# Mutating a nanobody against an Azospira nucleotidyltransferase family protein

Our target was a nucleotidyltransferase family protein from Azospira.

Target sequence: MTSPAPLIQEALPGGDFGPGDKRQQYRNRLCRERSAAAANRAVALLAEMGIKSRIFGPLTRNREDFSPGSGIDLCVFDENPLNGPEGPRYRDIMLAVSTAGEGLLIQVHFLSQLSPPLARTVQSTGLPRIN

Starting nanobody, numbered sequentially: QVQLQESGGGLVQPGGSLRLSCAASGFTFSNYNMRWYRQAPGEEREFVAFITMLGSFTNYADSVKGRFTISRDNGKNTLYLQMNSLKPEDTAVYFCVALDSSGTPSWGQGTQVTVSS

The two are predicted to dock like this:
């Protein structure tokens, strides 16, 4: 014997006194999805060039804390100076990341320019993909 | 819509040279890394050469290193492959390929290269 699932009609927009605005939660979720896709595209394009990169910052933390102001942080591993900010591939790197962003700004960081504590954090916890 | 049209193939004797072209339209050519692939009869498609959006980096299959040169002219929306010192094992249909940022390929129709005495 099965019962139909009850309709959830009492938690409506504008009348909900509970935590958070459902419209804002949906917008934040959508923003995170677009940001993750942009970051993933950037990592993939750089990988085509033989360039290692890792995502860090807000996209790698709690999904529920992400909002339009959170931003996208991508670290290019420039142990090979050809891939660094003074190297011959710099413009190709920046164009690839800009293209992957599809209108979203991806903040590019070079591993060689990060403070040592942040560099260690990115090396240990940076992600090649956001799910 | 991405359109890629290869040309420049033909019949050539071993040791000869050919220059392939790939005319691109329907997209912003300079925003794409570009590749050449080839396919011999009865074989899988095989990577030949790669070039970045602005040409600062190229890479080649070991079998063609030193003999083939990939290049591009973003002002003409054209990709090139200069093939020197051709060998019978270079006989294949050659394709230019553009991958979008999601990794989805768009292929040209291909141009036949035949190296035979």
């Amino acid at each position: 014997m099965t019962s139909p699932a009850p309709l959830i009609q009492e938690a409506l927009p504008g009348g909900d006194f509970g935590p958070g605005d459902k419209r804002q939660q949906y917008r934040n979720r959508l923003c995170r999805e677009r940001s993750a896709a942009a970051a993933n595209r950037a990592v993939a394009l750089l990988a085509e060039m033989g360039i290692k990169s890792r995502i860090f910052g807000p996209l790698t933390r709690n999904r529920e804390d992400f909002s339009p102001g959170s931003g996208i942080d991508l670290c290019v591993f420039d142990e090979n100076p050809l891939n660094g900010p003074e190297g011959p591939r710099y413009r190709d790197i920046m164009l690839a990341v800009s293209t992957a962003g599809e209108g979203l700004l991806i903040q590019v960081h070079f591993l060689s320019q990060l403070s040592p504590p942040l560099a260690r954090t990115v090396q240990s916890t940076g992600l090649p993909r956001i799910n | 819509q991405v359109q890629l049209q290869e040309s420049g193939g033909g019949l050539v004797q071993p040791g000869g040279s050919l220059r392939l072209s790939c005319a691109a339209s329907g997209f912003t050519f300079s925003n794409y890394n570009m590749r050449w692939y080839r396919q011999a009869p009865g074989e899988e498609r095989e990577f030949v050469a790669f070039i970045t959006m602005l040409g600062s980096f190229t890479n080649y299959a070991d079998s063609v290193k030193g003999r083939f040169t990939i290049s591009r002219d973003n002002g003409k929306n054209t990709l090139y492959l200069q093939m020197n010192s051709l060998k019978p094992e270079d006989t294949a249909v050659y394709f230019c390929v553009a991958l979008d940022s999601s990794g989805t390929p768009s292929w040209g129709q291909g141009t036949q290269v035949t190296v035979s005495s």

Every structure and binding outcome here was predicted by computer, and none was measured in an assay.

## F50K

Bottom line on F50K: far poorer predicted binding. The nanobody's F50, in CDR2, had rested against E48 and M49 on a target helix. You might expect lysine to pair with that glutamate, but the mutant had no convincing pose. Presumably a flexible, charged chain could not replace the ring's broad surface.

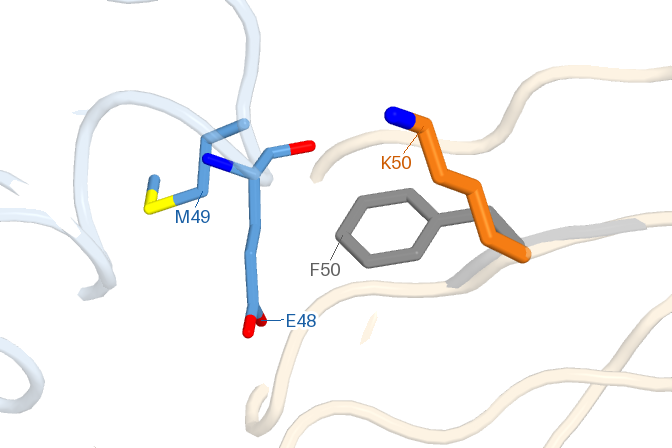
F50K laid onto the earlier pose near E48 and M49, with the old side chain gray, the new one orange and target residues blue. Only one of the repeated predictions is pictured each time, with dashes for its possible hydrogen bonds; the description keeps to bonds found in a majority of the models.

## M53A

So here's the deal with the M53A mutant: it was predicted to bind worse. M53, also in CDR2, had lain against the target's L95 and A96 while its backbone hydrogen-bonded to D92. With alanine, the complex became uncertain, probably because a lone methyl left that hydrophobic patch uncovered.

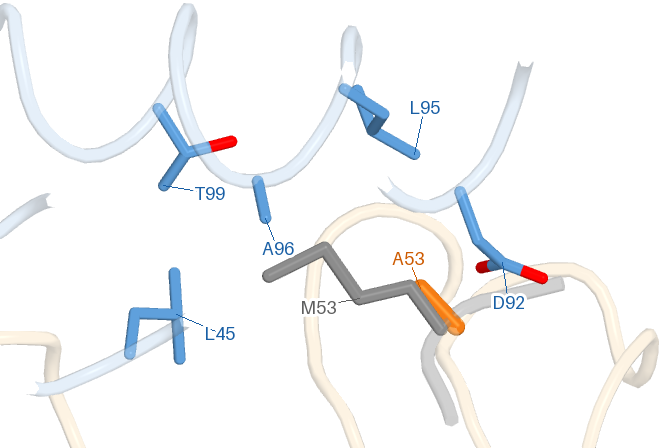
M53A beside the target's D92, L95 and A96.

## M53L

On this prediction, M53L would make binding much weaker. Leucine kept the greasy character, yet gave no reliable pose either. Taking both mutants together, I'd infer that the surface around the target's L95 and A96 suited methionine's long, unbranched shape.

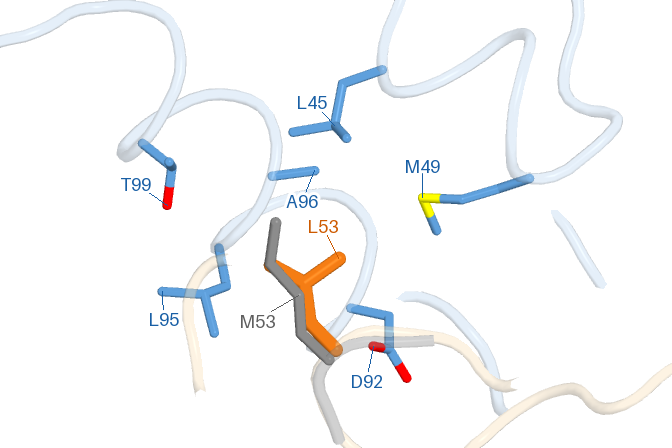
M53L with the target's D92, L95 and A96.

## S102N

S102N seemed to leave predicted affinity about intact. The nanobody's S102, in CDR3, had only grazed the target's R41, and asparagine made no lasting contact. There was apparently little to lose here, and the starting design remained the running best.

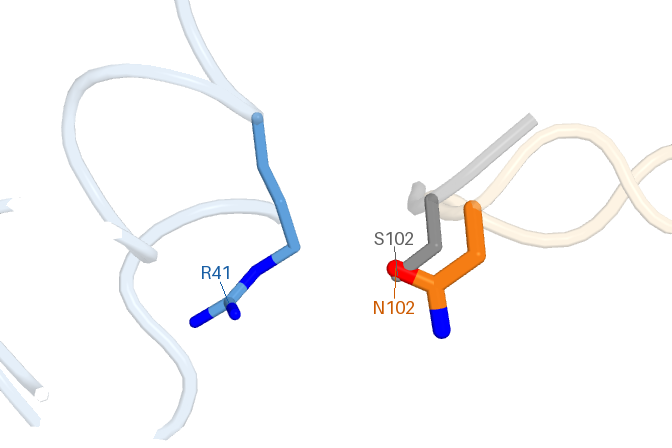
S102N near the target's R41.

## S101D

S101D, applied to this binder, yielded a far looser binder in the prediction. S101 in CDR3 had nestled against the target's R41 and L45 and hydrogen-bonded to E102, on a loop. The mutant could not be placed with confidence. Aspartate likely traded that hydrogen bond for repulsion between like charges, despite the arginine nearby.

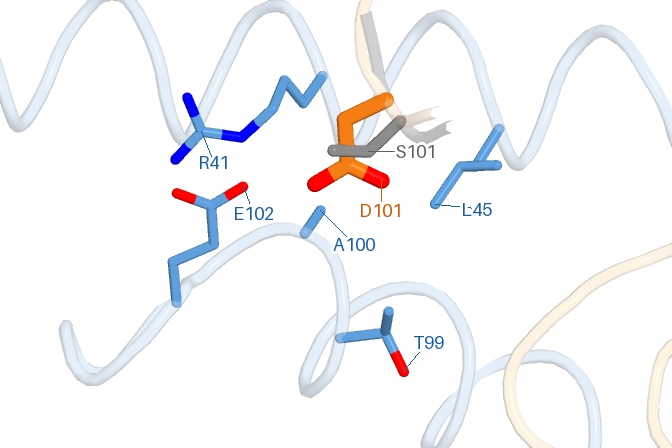
S101D laid onto the earlier pose, with the target's R41, L45 and E102.

## S56F

Probably, going by the prediction, S56F left the binder holding the target much less tightly. S56 in CDR2 had sat against the target's R89 and D92, hydrogen-bonding to D92 through both backbone and side chain. Phenylalanine has no hydroxyl and needs far more room, either of which could explain why no clear pose emerged.

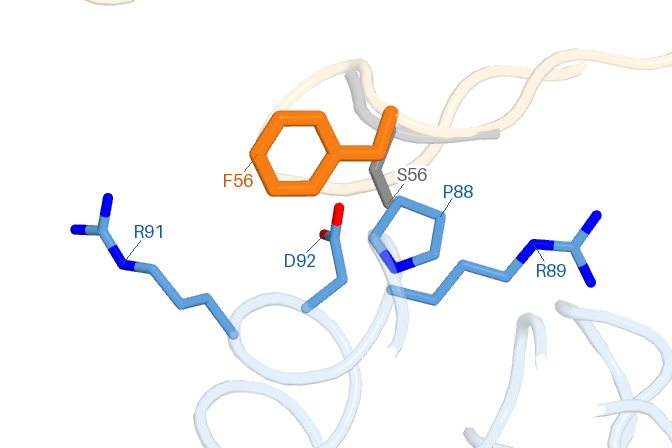
S56F laid onto the earlier pose beside the target's R89 and D92.

## F57Y

Bottom line on F57Y: improved predicted binding. Before and after, this CDR2 ring leaned on the target's M49 and R89. A hydroxyl may suit a partly polar setting, but no new hydrogen bond appeared, so the contacts don't explain the gain. This mutant became the running best.

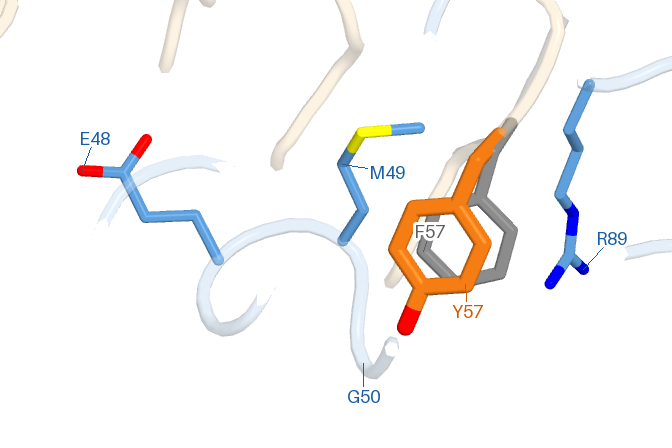
F57Y with the target's M49 and R89.

## T52S

Here's the deal with the T52S mutant: on the Y57 background, it was predicted to bind far worse. T52 in CDR2 had touched the target's M49 and hydrogen-bonded to D92. Serine keeps the hydroxyl and drops only a methyl, yet the pose was left in doubt. The contacts offered no clear reason, and threonine stayed.

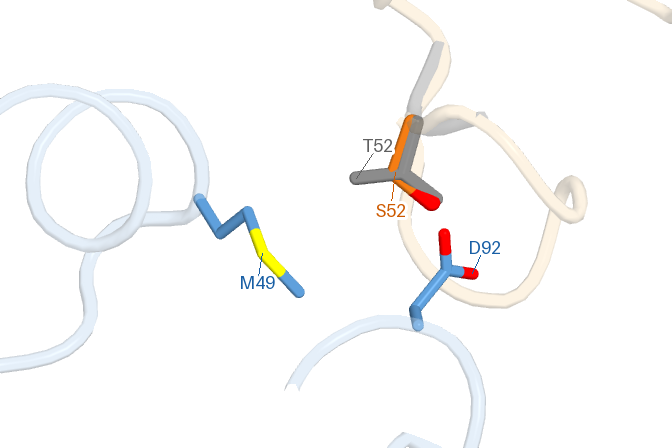
T52S laid onto the earlier pose, with the target's M49 and D92.

## L99R

On this prediction, L99R would make binding stronger. The nanobody's L99, in CDR3, had merely brushed the target's E48, whereas arginine formed a salt bridge with it. Reach and positive charge plausibly turned a near miss into a useful contact. The running best now carried F57Y and L99R.

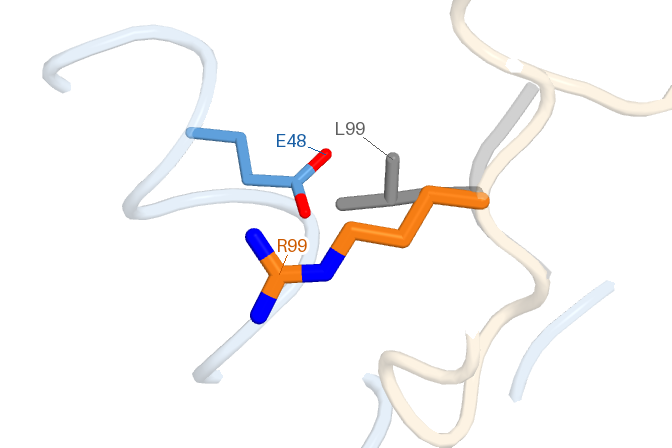
L99R next to the target's E48.

## L54F

L54F seemed to diminish predicted affinity sharply. L54 in CDR2 had fitted against R91, D92 and L95 on a target helix, with its backbone hydrogen-bonded to D92. With phenylalanine, no dependable pose was found. Perhaps the rigid ring could not fit there without displacing that backbone.

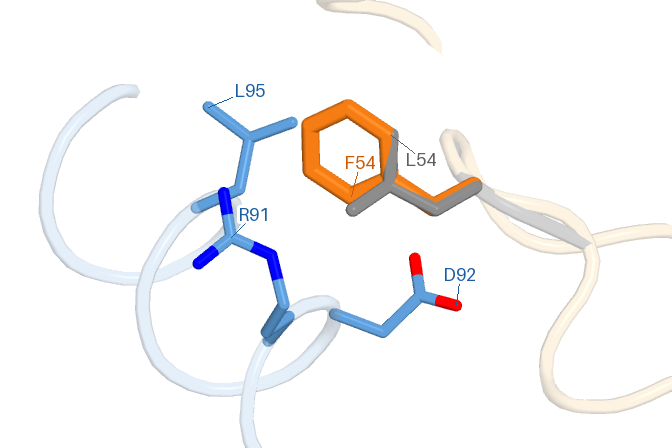
L54F laid onto the earlier pose by the target's R91, D92 and L95.

## L54R

L54R, applied to the same running best, yielded a far looser modelled binder. Again the complex was uncertain. Arginine might have reached the target's D92, but it would also bring positive charge beside R91 and give up leucine's packing on L95. Both mutants suggested a preference for a compact aliphatic side chain.

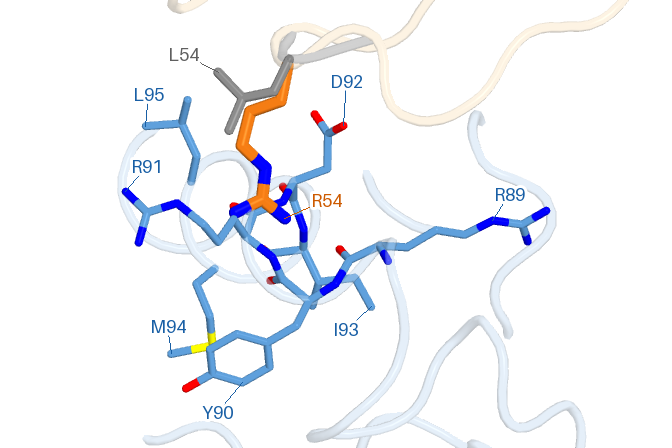
L54R laid onto the earlier pose, with the target's R91, D92 and L95.

## T52S alongside Y57 and R99

Probably, by this prediction, T52S left the binder holding the target more tightly. Serine kept both of threonine's contacts, touching the target's M49 and hydrogen-bonding to D92.

Now, this same mutation had fared badly before, and the only sequence difference was L99R. Perhaps the added salt bridge steadied the complex enough for serine to work, or perhaps the prediction was simply sensitive here; the contacts can't tell us. T52S joined the running best.

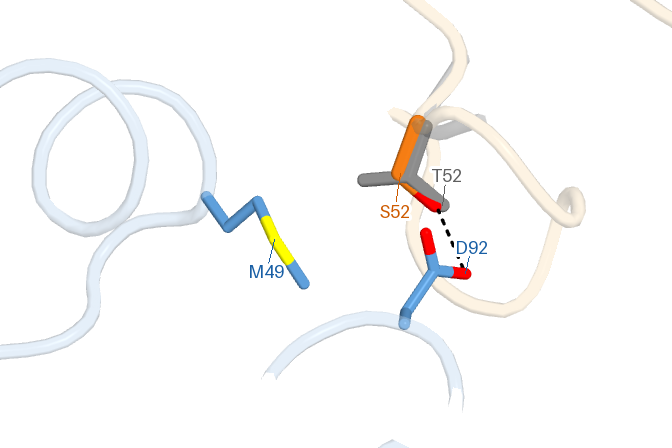
T52S beside the target's M49 and D92.

## N33L

Bottom line on N33L: poorer predicted binding. N33 in CDR1 had hydrogen-bonded to the target's E48. Leucine instead pressed against L45, E48 and M49. Elsewhere, the nanobody's S56 picked up the target's P88, and Y57 picked up I51 and D92. So notice that wider contact didn't help, possibly because it cost the glutamate a polar partner.

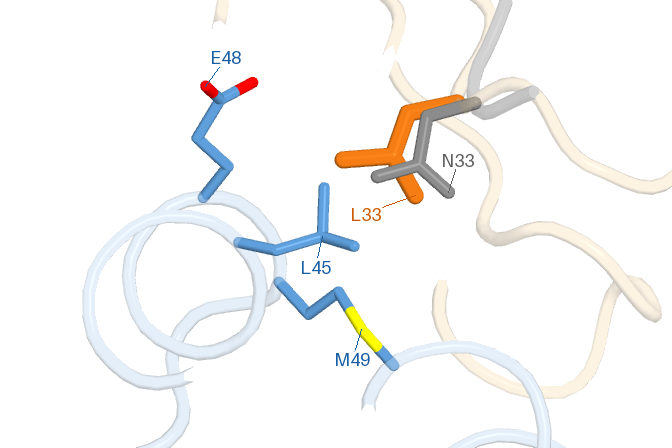
N33L with the target's L45, E48 and M49.

## S52F

So here's the deal with the S52F mutant: it was predicted to bind much worse. Serine had tucked against the target's M49 and offered D92 a hydroxyl. Phenylalanine could not make that hydrogen bond and probably crowded the site, and the mutant had no trustworthy pose.

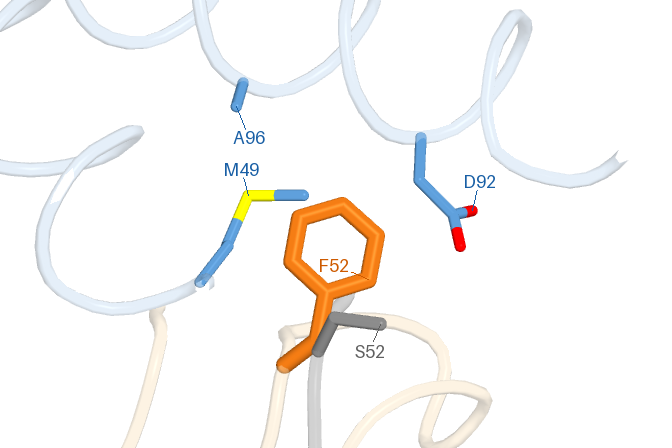
S52F near the target's M49, D92 and A96.

## Y57I

On this prediction, Y57I would make binding weaker. Isoleucine still met the target's M49 and R89, but its neighbors paid a price. The nanobody's S52 lost its packing on M49, and S56 lost its packing on R89 and D92 while gaining P88. That suggested the aromatic ring had helped seat the surrounding loop.

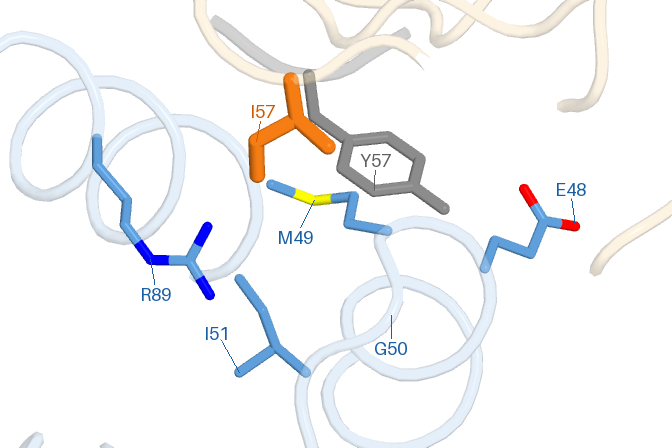
Y57I with the target's M49 and R89.

## S52D

S52D seemed to diminish predicted affinity greatly. Where serine had touched the target's M49 and hydrogen-bonded to D92, aspartate gave no credible pose. The likely trouble was one carboxylate facing another, since small size alone would not remove that repulsion.

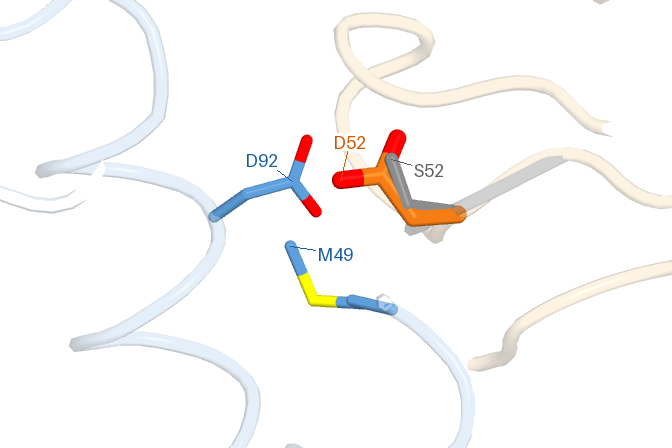
S52D laid onto the earlier pose near the target's M49 and D92.

## N31L

N31L, applied to this binder, yielded a looser binder in the prediction. N31 in CDR1 had just skimmed the target's L95 and T99, and leucine settled against L95. That looks like a sensible hydrophobic pairing, so the contacts don't account for the loss. Asparagine stayed.

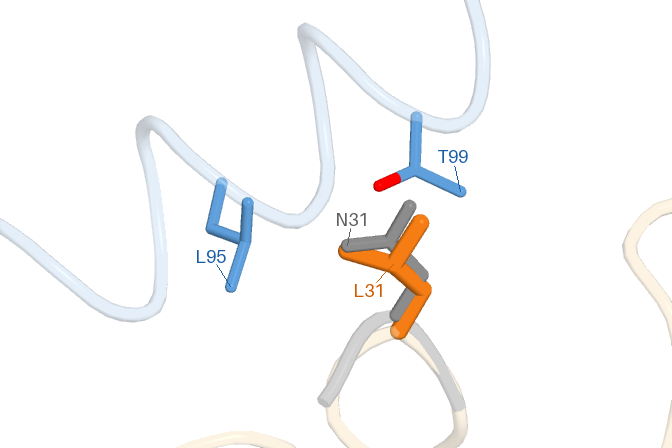
N31L near the target's L95 and T99.

## The design with F57Y, L99R and T52S

The best design overall carried these three mutations. It was predicted to bind far better than the starting nanobody, and its modelled interface was confident.

Final sequence: QVQLQESGGGLVQPGGSLRLSCAASGFTFSNYNMRWYRQAPGEEREFVAFISMLGSYTNYADSVKGRFTISRDNGKNTLYLQMNSLKPEDTAVYFCVARDSSGTPSWGQGTQVTVSS

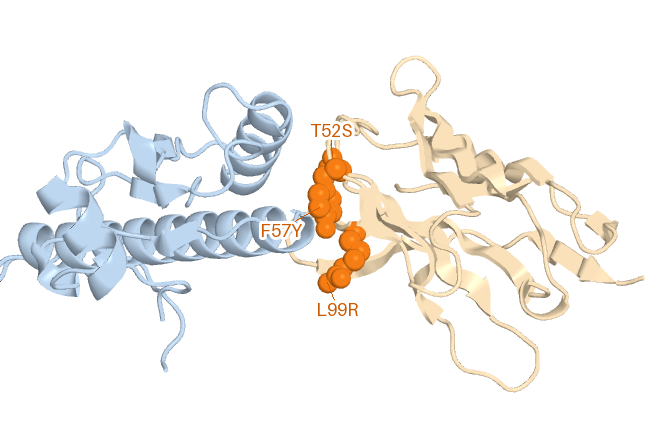
The whole final complex, with the target pale blue, the nanobody pale orange and the side chains at positions 52, 57 and 99 as orange spheres.

## What this target wants from a binder

So what did the predictions favor? First, a CDR2 gathered around the target's D92. In the final design, the nanobody's S52 and S56 hydrogen-bonded to it through their side chains, and M53, L54, G55 and S56 through their backbones. Positions 52 and 56 favored small hydroxyl side chains, though serine beat threonine at 52 only with R99 present.

Second, they favored well-shaped nonpolar surfaces: methionine at 53 against the target's L95, A96 and T99, and leucine at 54 against R91, D92 and L95. Position 57 did best with an aromatic ring, preferably tyrosine, against M49 and R89, and position 50 preferred phenylalanine to lysine.

Third, they favored polar partners for the target's other acids. E48 took a hydrogen bond from the nanobody's N33 and a salt bridge from R35, while E102 took a hydrogen bond from S101. Arginine at 99 helped too, although its salt bridge to E48 was not evident in the final complex.

The predictions argued against aspartate at nanobody positions 52 and 101, phenylalanine at 52, 54 and 56, arginine at 54, and alanine or leucine at 53. They also disfavored leucine at 31 and 33, where extra packing came with weaker predicted binding.